Target, an acyltransferase from Micrococcales: MKIDIAWSTLVRPGCLIRSRRLTVGRGSTINYACVFDNRAGVRIGDRVGIGIGVKFLNTDHDISDPDCRAGSGKSAGVLVGDGVFIGSNAVILPGVTIGDGAVIGASALVSTDCEPHGLYVGVPARLVRTLPLETEPKTATSS

Starting binder, a nanobody (VHH): DVQLQASGGGSVQAGGSLRLSCVASQNIKSFKGPGWYRQVPGSQRERVALIFYGDPEYAGSVEGRFTISRDNAKNSIYLQMNNLKPEDSAVYYCRAIGSRFYWGQGTQVTVSS

Predicted structure:
């Protein structure tokens, strides 16, 4: 499998990419010093903003053995929809799907899937609110 | 509101096969990430397979043994499970991603050694 980053997507310096299994759609930005531990894959959609130092993790370890907490590994890829914003220093755990238009707060630990258009913050990340599905004009009146 | 109905679970001996089906009440063509999750008692629900923008994605533990597919004409998502192992025993749930996550009812898969 080959790295597939759309021509219109900007990738800032200092990123570590551990495998060829990285796909990034059009019009996205990957900021400085991101880490892609992507041996099971990371797919990122269109118009996605990835903050400075975001880590995408694909592997975890079985911790049941007290003599070796870094036990046998399990791998699962990370999937990021269109229009997502991931704040700086967020950590995305293996197997997470981030739905279209979700926003991940800076330094959040994302251990579960994120609903489309959800604002997720904290350690562990929790849904704070659902963002509007449509852009409203500034003069529009909410009912 | 979207309704998902999962079926096809059952009991099978190790090495056997099962095919799960999930039928949506609305056109699944409009949903992103239709897929399957599983859960054993006392554990978190985990991703098994899903279709993300037309591409299948599998958990490492099932890659090569399970195949996800969909049939838009039948509003259905399928999981073909081959070479089943006892550790595949779980309740399997289908999920679709639309304006939110929509979950189906579980279907039990039991694999005996």
């Amino acid at each position: 499998m080959k790295i597939d980053i759309a021509w219109s997507t900007l990738v800032r310096p200092g990123c570590l990419i551990r495998s060829r299994r990285l796909t990034v759609g059009r019009g996205s930005t990957i900021n400085y010093a991101c880490v892609f531990d992507n041996r099971a894959g990371v797919r990122i959609g269109d118009r996605v903003g990835i903050g400075i130092g975001v880590k995408f993790l694909n592997t975890d370890h079985d911790i049941s053995d007290p003599d070796c907490r870094a036990g046998s590994g399990k791998s699962a890829g990370v999937l990021v929809g269109d229009g997502v914003f991931i704040g700086s220093n967020a950590v995305i755990l293996p197997g997470v799907t981030i739905g279209d238009g979700a926003v991940i707060g800076a330094s959040a630990l994302v251990s579960t899937d994120c609903e489309p258009h959800g604002l997720y913050v904290g350690v562990p990340a929790r849904l704070v609110r659902t963002l509007p599905l449509e852009t409203e004009p500034k003069t529009a009146t909410s009912s | 509101d979207v309704q998902l109905q999962a079926s096809g679970g059952g009991s099978v001996q190790a090495g056997g096969s099962l095919r799960l089906s999930c039928v949506a009440s609305q056109n699944i063509k409009s949903f992103k990430g239709p897929g399957w999750y599983r859960q054993v008692p006392g554990s978190q629900r985990e991703r098994v397979a899903l279709i993300f923008y037309g591409d299948p994605e599998y958990a490492g533990s099932v890659e090569g043994r399970f195949t996800i597919s969909r049939d838009n004409a039948k509003n259905s998502i399928y999981l073909q499970m081959n070479n089943l192992k006892p550790e595949d025993s779980a309740v399997y749930y289908c999920r679709a991603i639309g304006s939110r996550f929509y979950w189906g009812q579980g279907t039990q898969v039991t694999v005996s050694s």

The site is a patch of target strands and loops that includes R43, much of K74 to D82, G95 to T97, D100, and S111 to P116. The nanobody meets it with all three CDRs and part of its framework. Numbering is sequential along each chain, and every change is made in the binder. All structures and outcomes here are model predictions, untested by experiment.

The first mutant, R95Y, replaces a CDR3 arginine that forms a salt bridge with target D113. It is predicted to be a severely compromised binder relative to the starting design, which remains the incumbent. The tyrosine makes no lasting contact with the target. The lost charge need not be the cause, since a rigid ring may simply fit poorly where a long, flexible side chain lay.

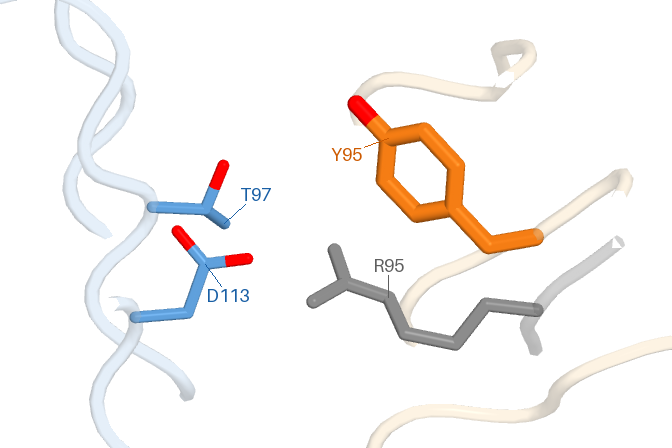
R95Y near target T97 and D113, with the old side chain in gray, the new one in orange and target residues in blue. Here and below, any dashes link polar atoms that lie close in one sampled model; the discussion ignores those that don't recur across predictions.

R95N puts a short amide in place of the same partner of target D113. In the model, this seems highly unfavorable to binding. The asparagine does not engage the target, and the pose shifts: binder Y37 moves its hydrogen bond from target D113 to T97, while binder K32 and F52 lose packing against target D100 and V80, respectively. Asparagine may be too short to support the original arrangement.

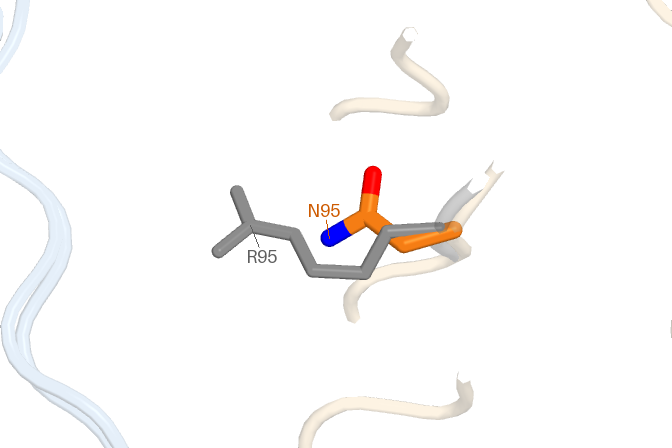
R95N, with the old binder superimposed on the new pose.

L50F enlarges a CDR2 leucine that rests against target L79. Applied to the incumbent, it disfavors predicted binding. The phenylalanine still meets L79, and binder E57 gains a hydrogen bond to the backbone of target G77, but binder Y53 loses contacts with target D82 and D100. The extra bulk probably displaces the rest of CDR2.

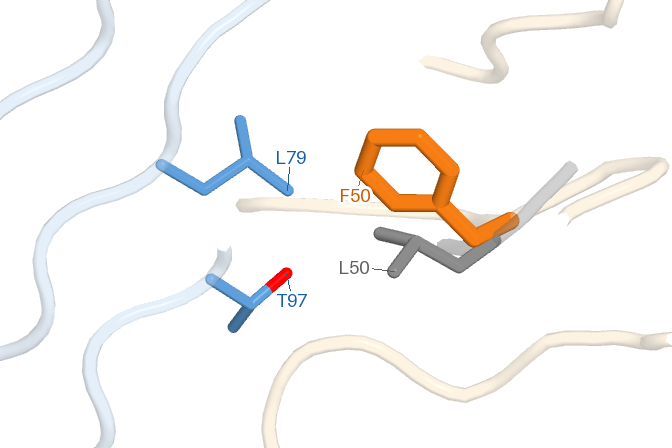
L50F beside target L79 and T97.

Y53K replaces a CDR2 tyrosine that lies against target G81 and D82 and hydrogen-bonds to D82 and D100. The mutant is modelled as an improved binder and becomes the incumbent. The lysine forms a salt bridge with D82, and the backbone of binder F52 gains a hydrogen bond to target R43, although binder K32 loses its packing against D100. A positive charge likely suits this acidic patch better than a neutral ring does.

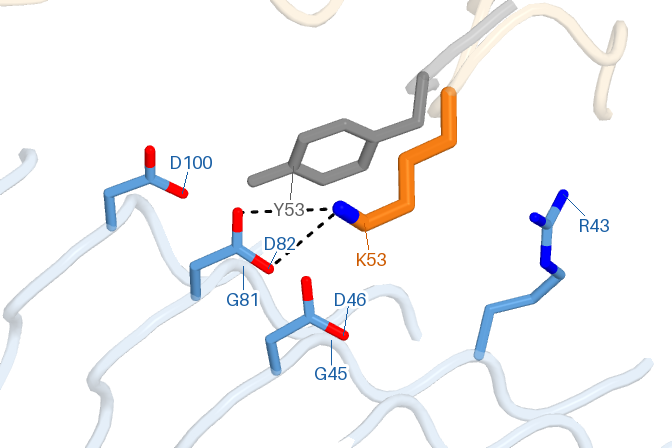
Y53K among target R43, G45, D46, G81, D82 and D100.

I97L alters the branching of a CDR3 side chain in contact with target P116. The change seems very unfavorable to computed binding. Leucine still reaches P116, but the backbone hydrogen bond from binder F52 to target R43 disappears. Side-chain shape may matter here, though the contacts do not explain so large a drop.

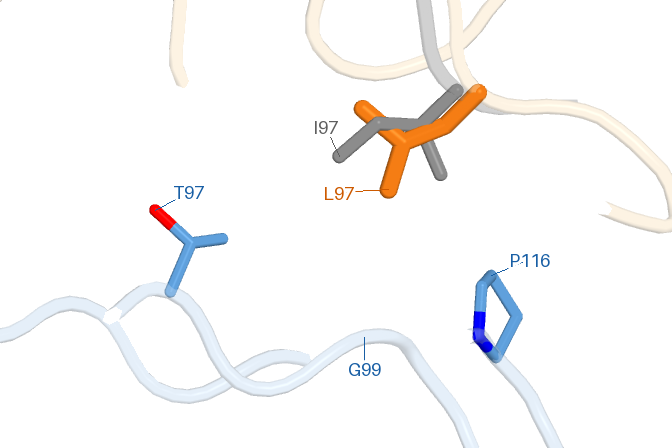
I97L with target T97, G99 and P116.

F52I removes a CDR2 ring that covers target R43, L79, V80 and G81. It is predicted to disfavor binding strongly. Isoleucine touches only R43 and L79, the backbone hydrogen bond to R43 is lost, and binder R47, L50 and E57 all come away from L79. A broad aromatic face may be what organizes the packing around this target leucine.

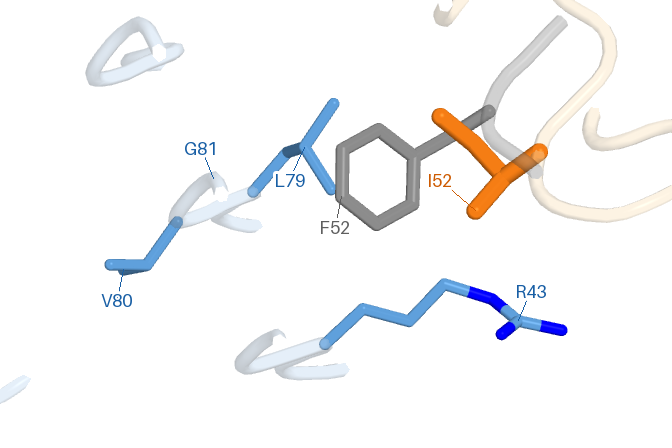
F52I against target R43, L79, V80 and G81.

D55E lengthens the CDR2 acid that pairs with target R43. In the model, the mutant behaves about the same as the incumbent and is not kept. The glutamate leans against R43 without forming the salt bridge, which suggests that this ion pair adds little or that packing makes up for it.

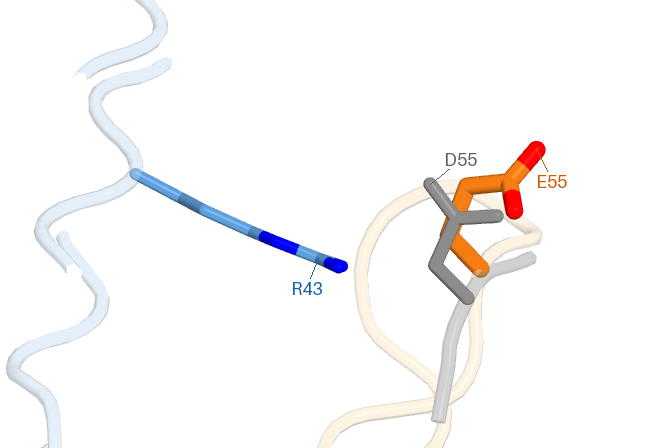
D55E next to target R43.

R95Y is now made in the Y53K background, where the arginine still pairs with target D113. It again seems highly unfavorable to predicted binding. The tyrosine finds no stable partner, and renewed packing of binder K32 against target D100 does not compensate. The same result in both backgrounds points to a local misfit of the ring.

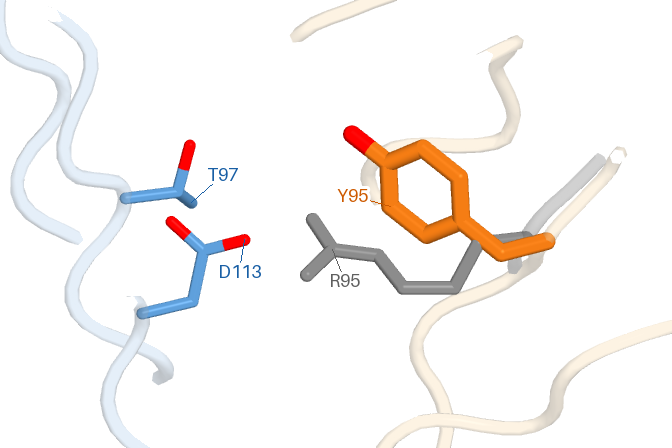
R95Y near target T97 and D113.

G98N adds a side chain to a CDR3 glycine that only grazes target P116. The change is computed to be roughly binding-neutral, so the incumbent stays. The asparagine is just as marginal a neighbor of P116, probably because this position lies at the rim of the interface.

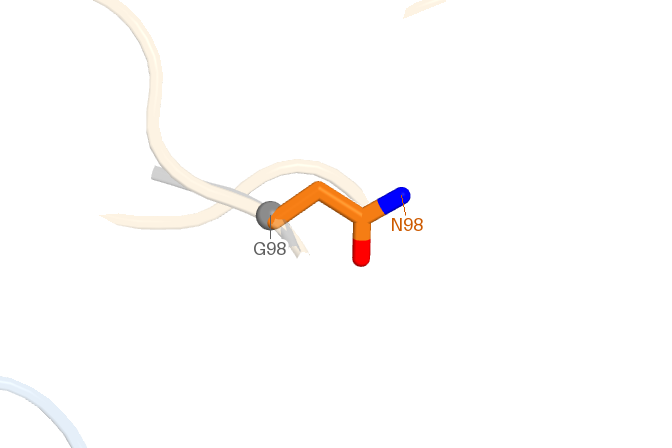
G98N, with no target residue near enough to be shown.

A59I enlarges a CDR2 alanine that has no consistent contact with the target. The mutant is expected to bind about as well as the incumbent and is set aside. The isoleucine brushes target A76, apparently burying too little surface to matter.

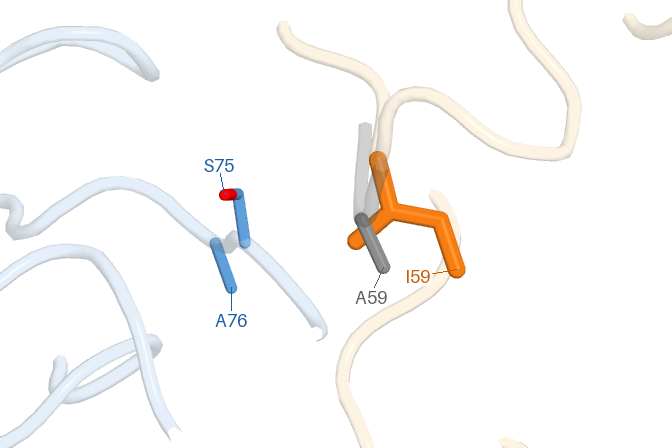
A59I beside target S75 and A76.

R95Q exchanges the arginine that pairs with target D113 for a long, neutral amide. It seems inconsequential for modelled binding and is not carried forward. Glutamine holds no steady contact with the target, while binder R47 gains a hydrogen bond to the backbone of target G95. The salt bridge therefore looks dispensable, at least in this background. Glutamine may preserve a combination of length and flexibility that tyrosine and asparagine lack.

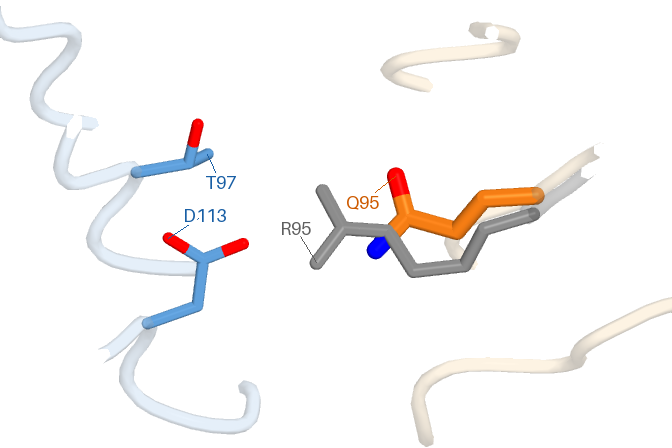
R95Q near target T97 and D113.

F101H changes a CDR3 phenylalanine that lies along target D113, C114, E115 and P116 and hydrogen-bonds to E115 through its backbone. Applied to the incumbent, it sharply disfavors predicted binding. Histidine keeps the backbone bond but loses touch with C114 and P116. The smaller, more polar ring likely covers this stretch less well.

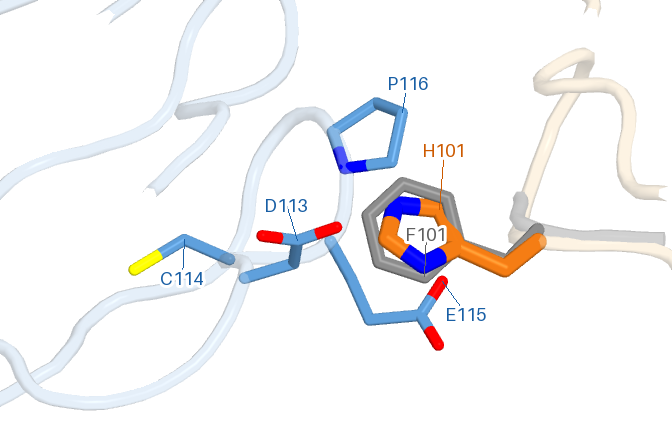
F101H along target D113, C114, E115 and P116.

F101Y adds a hydroxyl to the same ring spanning target D113 to P116. The mutant is modelled as a compromised binder, though less so than F101H. Tyrosine retains the contacts of phenylalanine and adds a hydrogen bond to the backbone of target C114, so contacts alone do not account for the loss. Burying the hydroxyl may cost more than that bond returns.

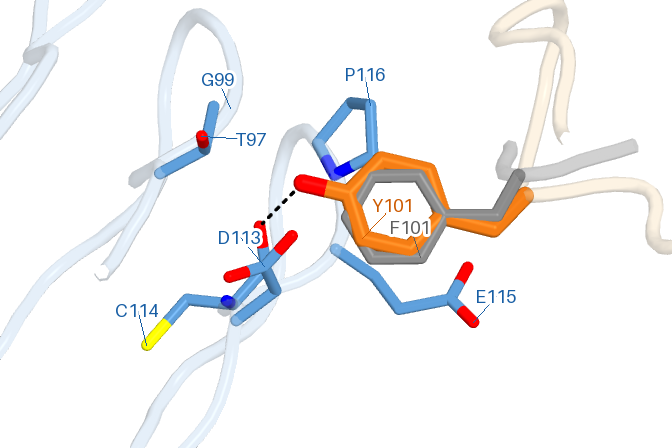
F101Y with target T97, G99 and D113 to P116.

F52W enlarges the CDR2 ring that sits over target R43, L79, V80 and G81. The change seems favorable to predicted binding, and Y53K+F52W becomes the incumbent. Tryptophan gives up V80 and the backbone bond to R43 but reaches target T97. Binder K32 also regains packing against target D100, and binder R47 hydrogen-bonds to the backbone of target G95. Taken with F52I, this suggests that the patch rewards a wide, flat side chain.

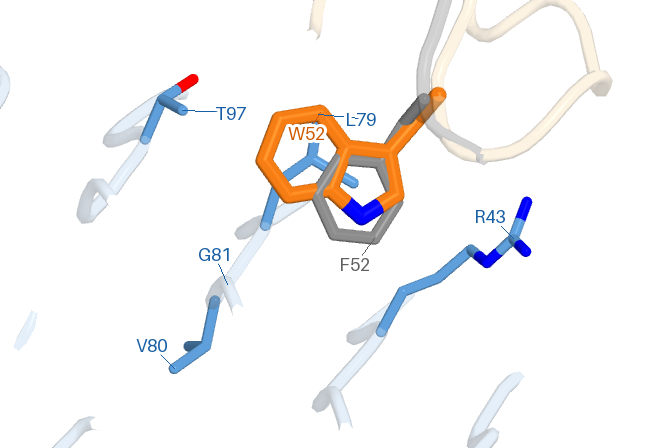
F52W against target R43, L79, V80, G81 and T97.

R100D reverses the charge of a CDR3 residue in glancing contact with target E115 and P116. In the model, it disfavors binding. The aspartate sits close to the negative charge of E115, and binder F101 loses its backbone hydrogen bond to that residue. Repulsion between the acids is the likely cause.

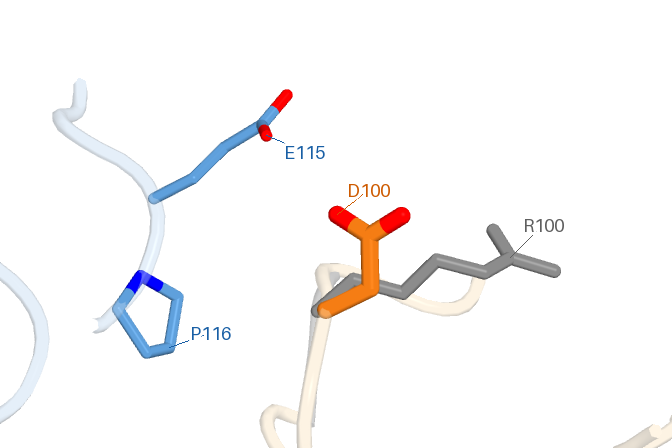
R100D beside target E115 and P116.

F101R puts a positive side chain in place of the ring lying along target D113 to P116. The mutant is predicted to be a much weaker binder. Despite the nearby acids, arginine makes no lasting contact, and binder R47 loses its bond to the backbone of target G95. As with histidine and tyrosine, the result suggests that this stretch prefers a nonpolar ring.

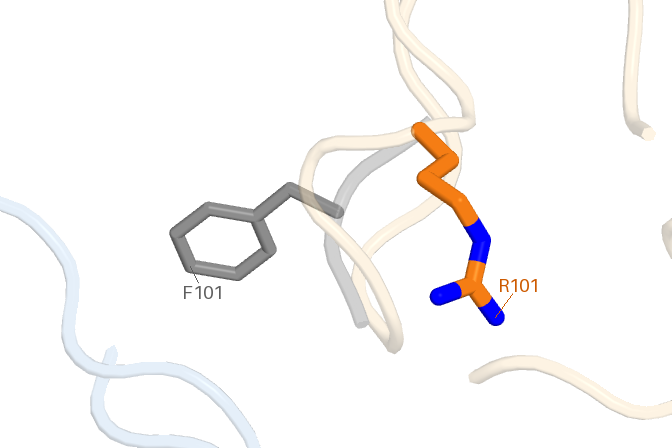
F101R, with the old binder superimposed on the new pose.

The best design overall is Y53K+F52W: DVQLQASGGGSVQAGGSLRLSCVASQNIKSFKGPGWYRQVPGSQRERVALIWKGDPEYAGSVEGRFTISRDNAKNSIYLQMNNLKPEDSAVYYCRAIGSRFYWGQGTQVTVSS

It is predicted to bind far better than the starting nanobody, and its interface is modelled with confidence.

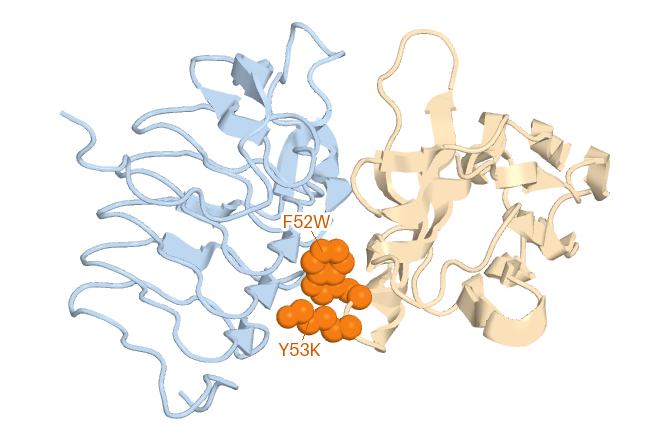
The final complex, with the target in pale blue, the binder in pale orange and the side chains from Y53K+F52W as orange spheres.

For this target, the predictions favor a large aromatic at binder position 52, covering target L79 and its neighbors, and a lysine at 53, joining binder K32 at the acidic patch of target D82 and D100. In CDR3 they favor phenylalanine at 101 and isoleucine at 97, both against target P116, and a long, flexible polar residue at 95, either arginine or glutamine. Framework residues Y37, E46, R47 and G60 supply further polar contacts, although no mutant tests them.

Binder positions 55, 59 and 98 tolerate the changes tried without a predicted gain. The predictions argue against a bulky ring at 50, a smaller aliphatic residue at 52, a ring or short amide at 95, and leucine at 97. They also disfavor an acid at 100, next to target E115, and a polar or charged replacement for the phenylalanine at 101.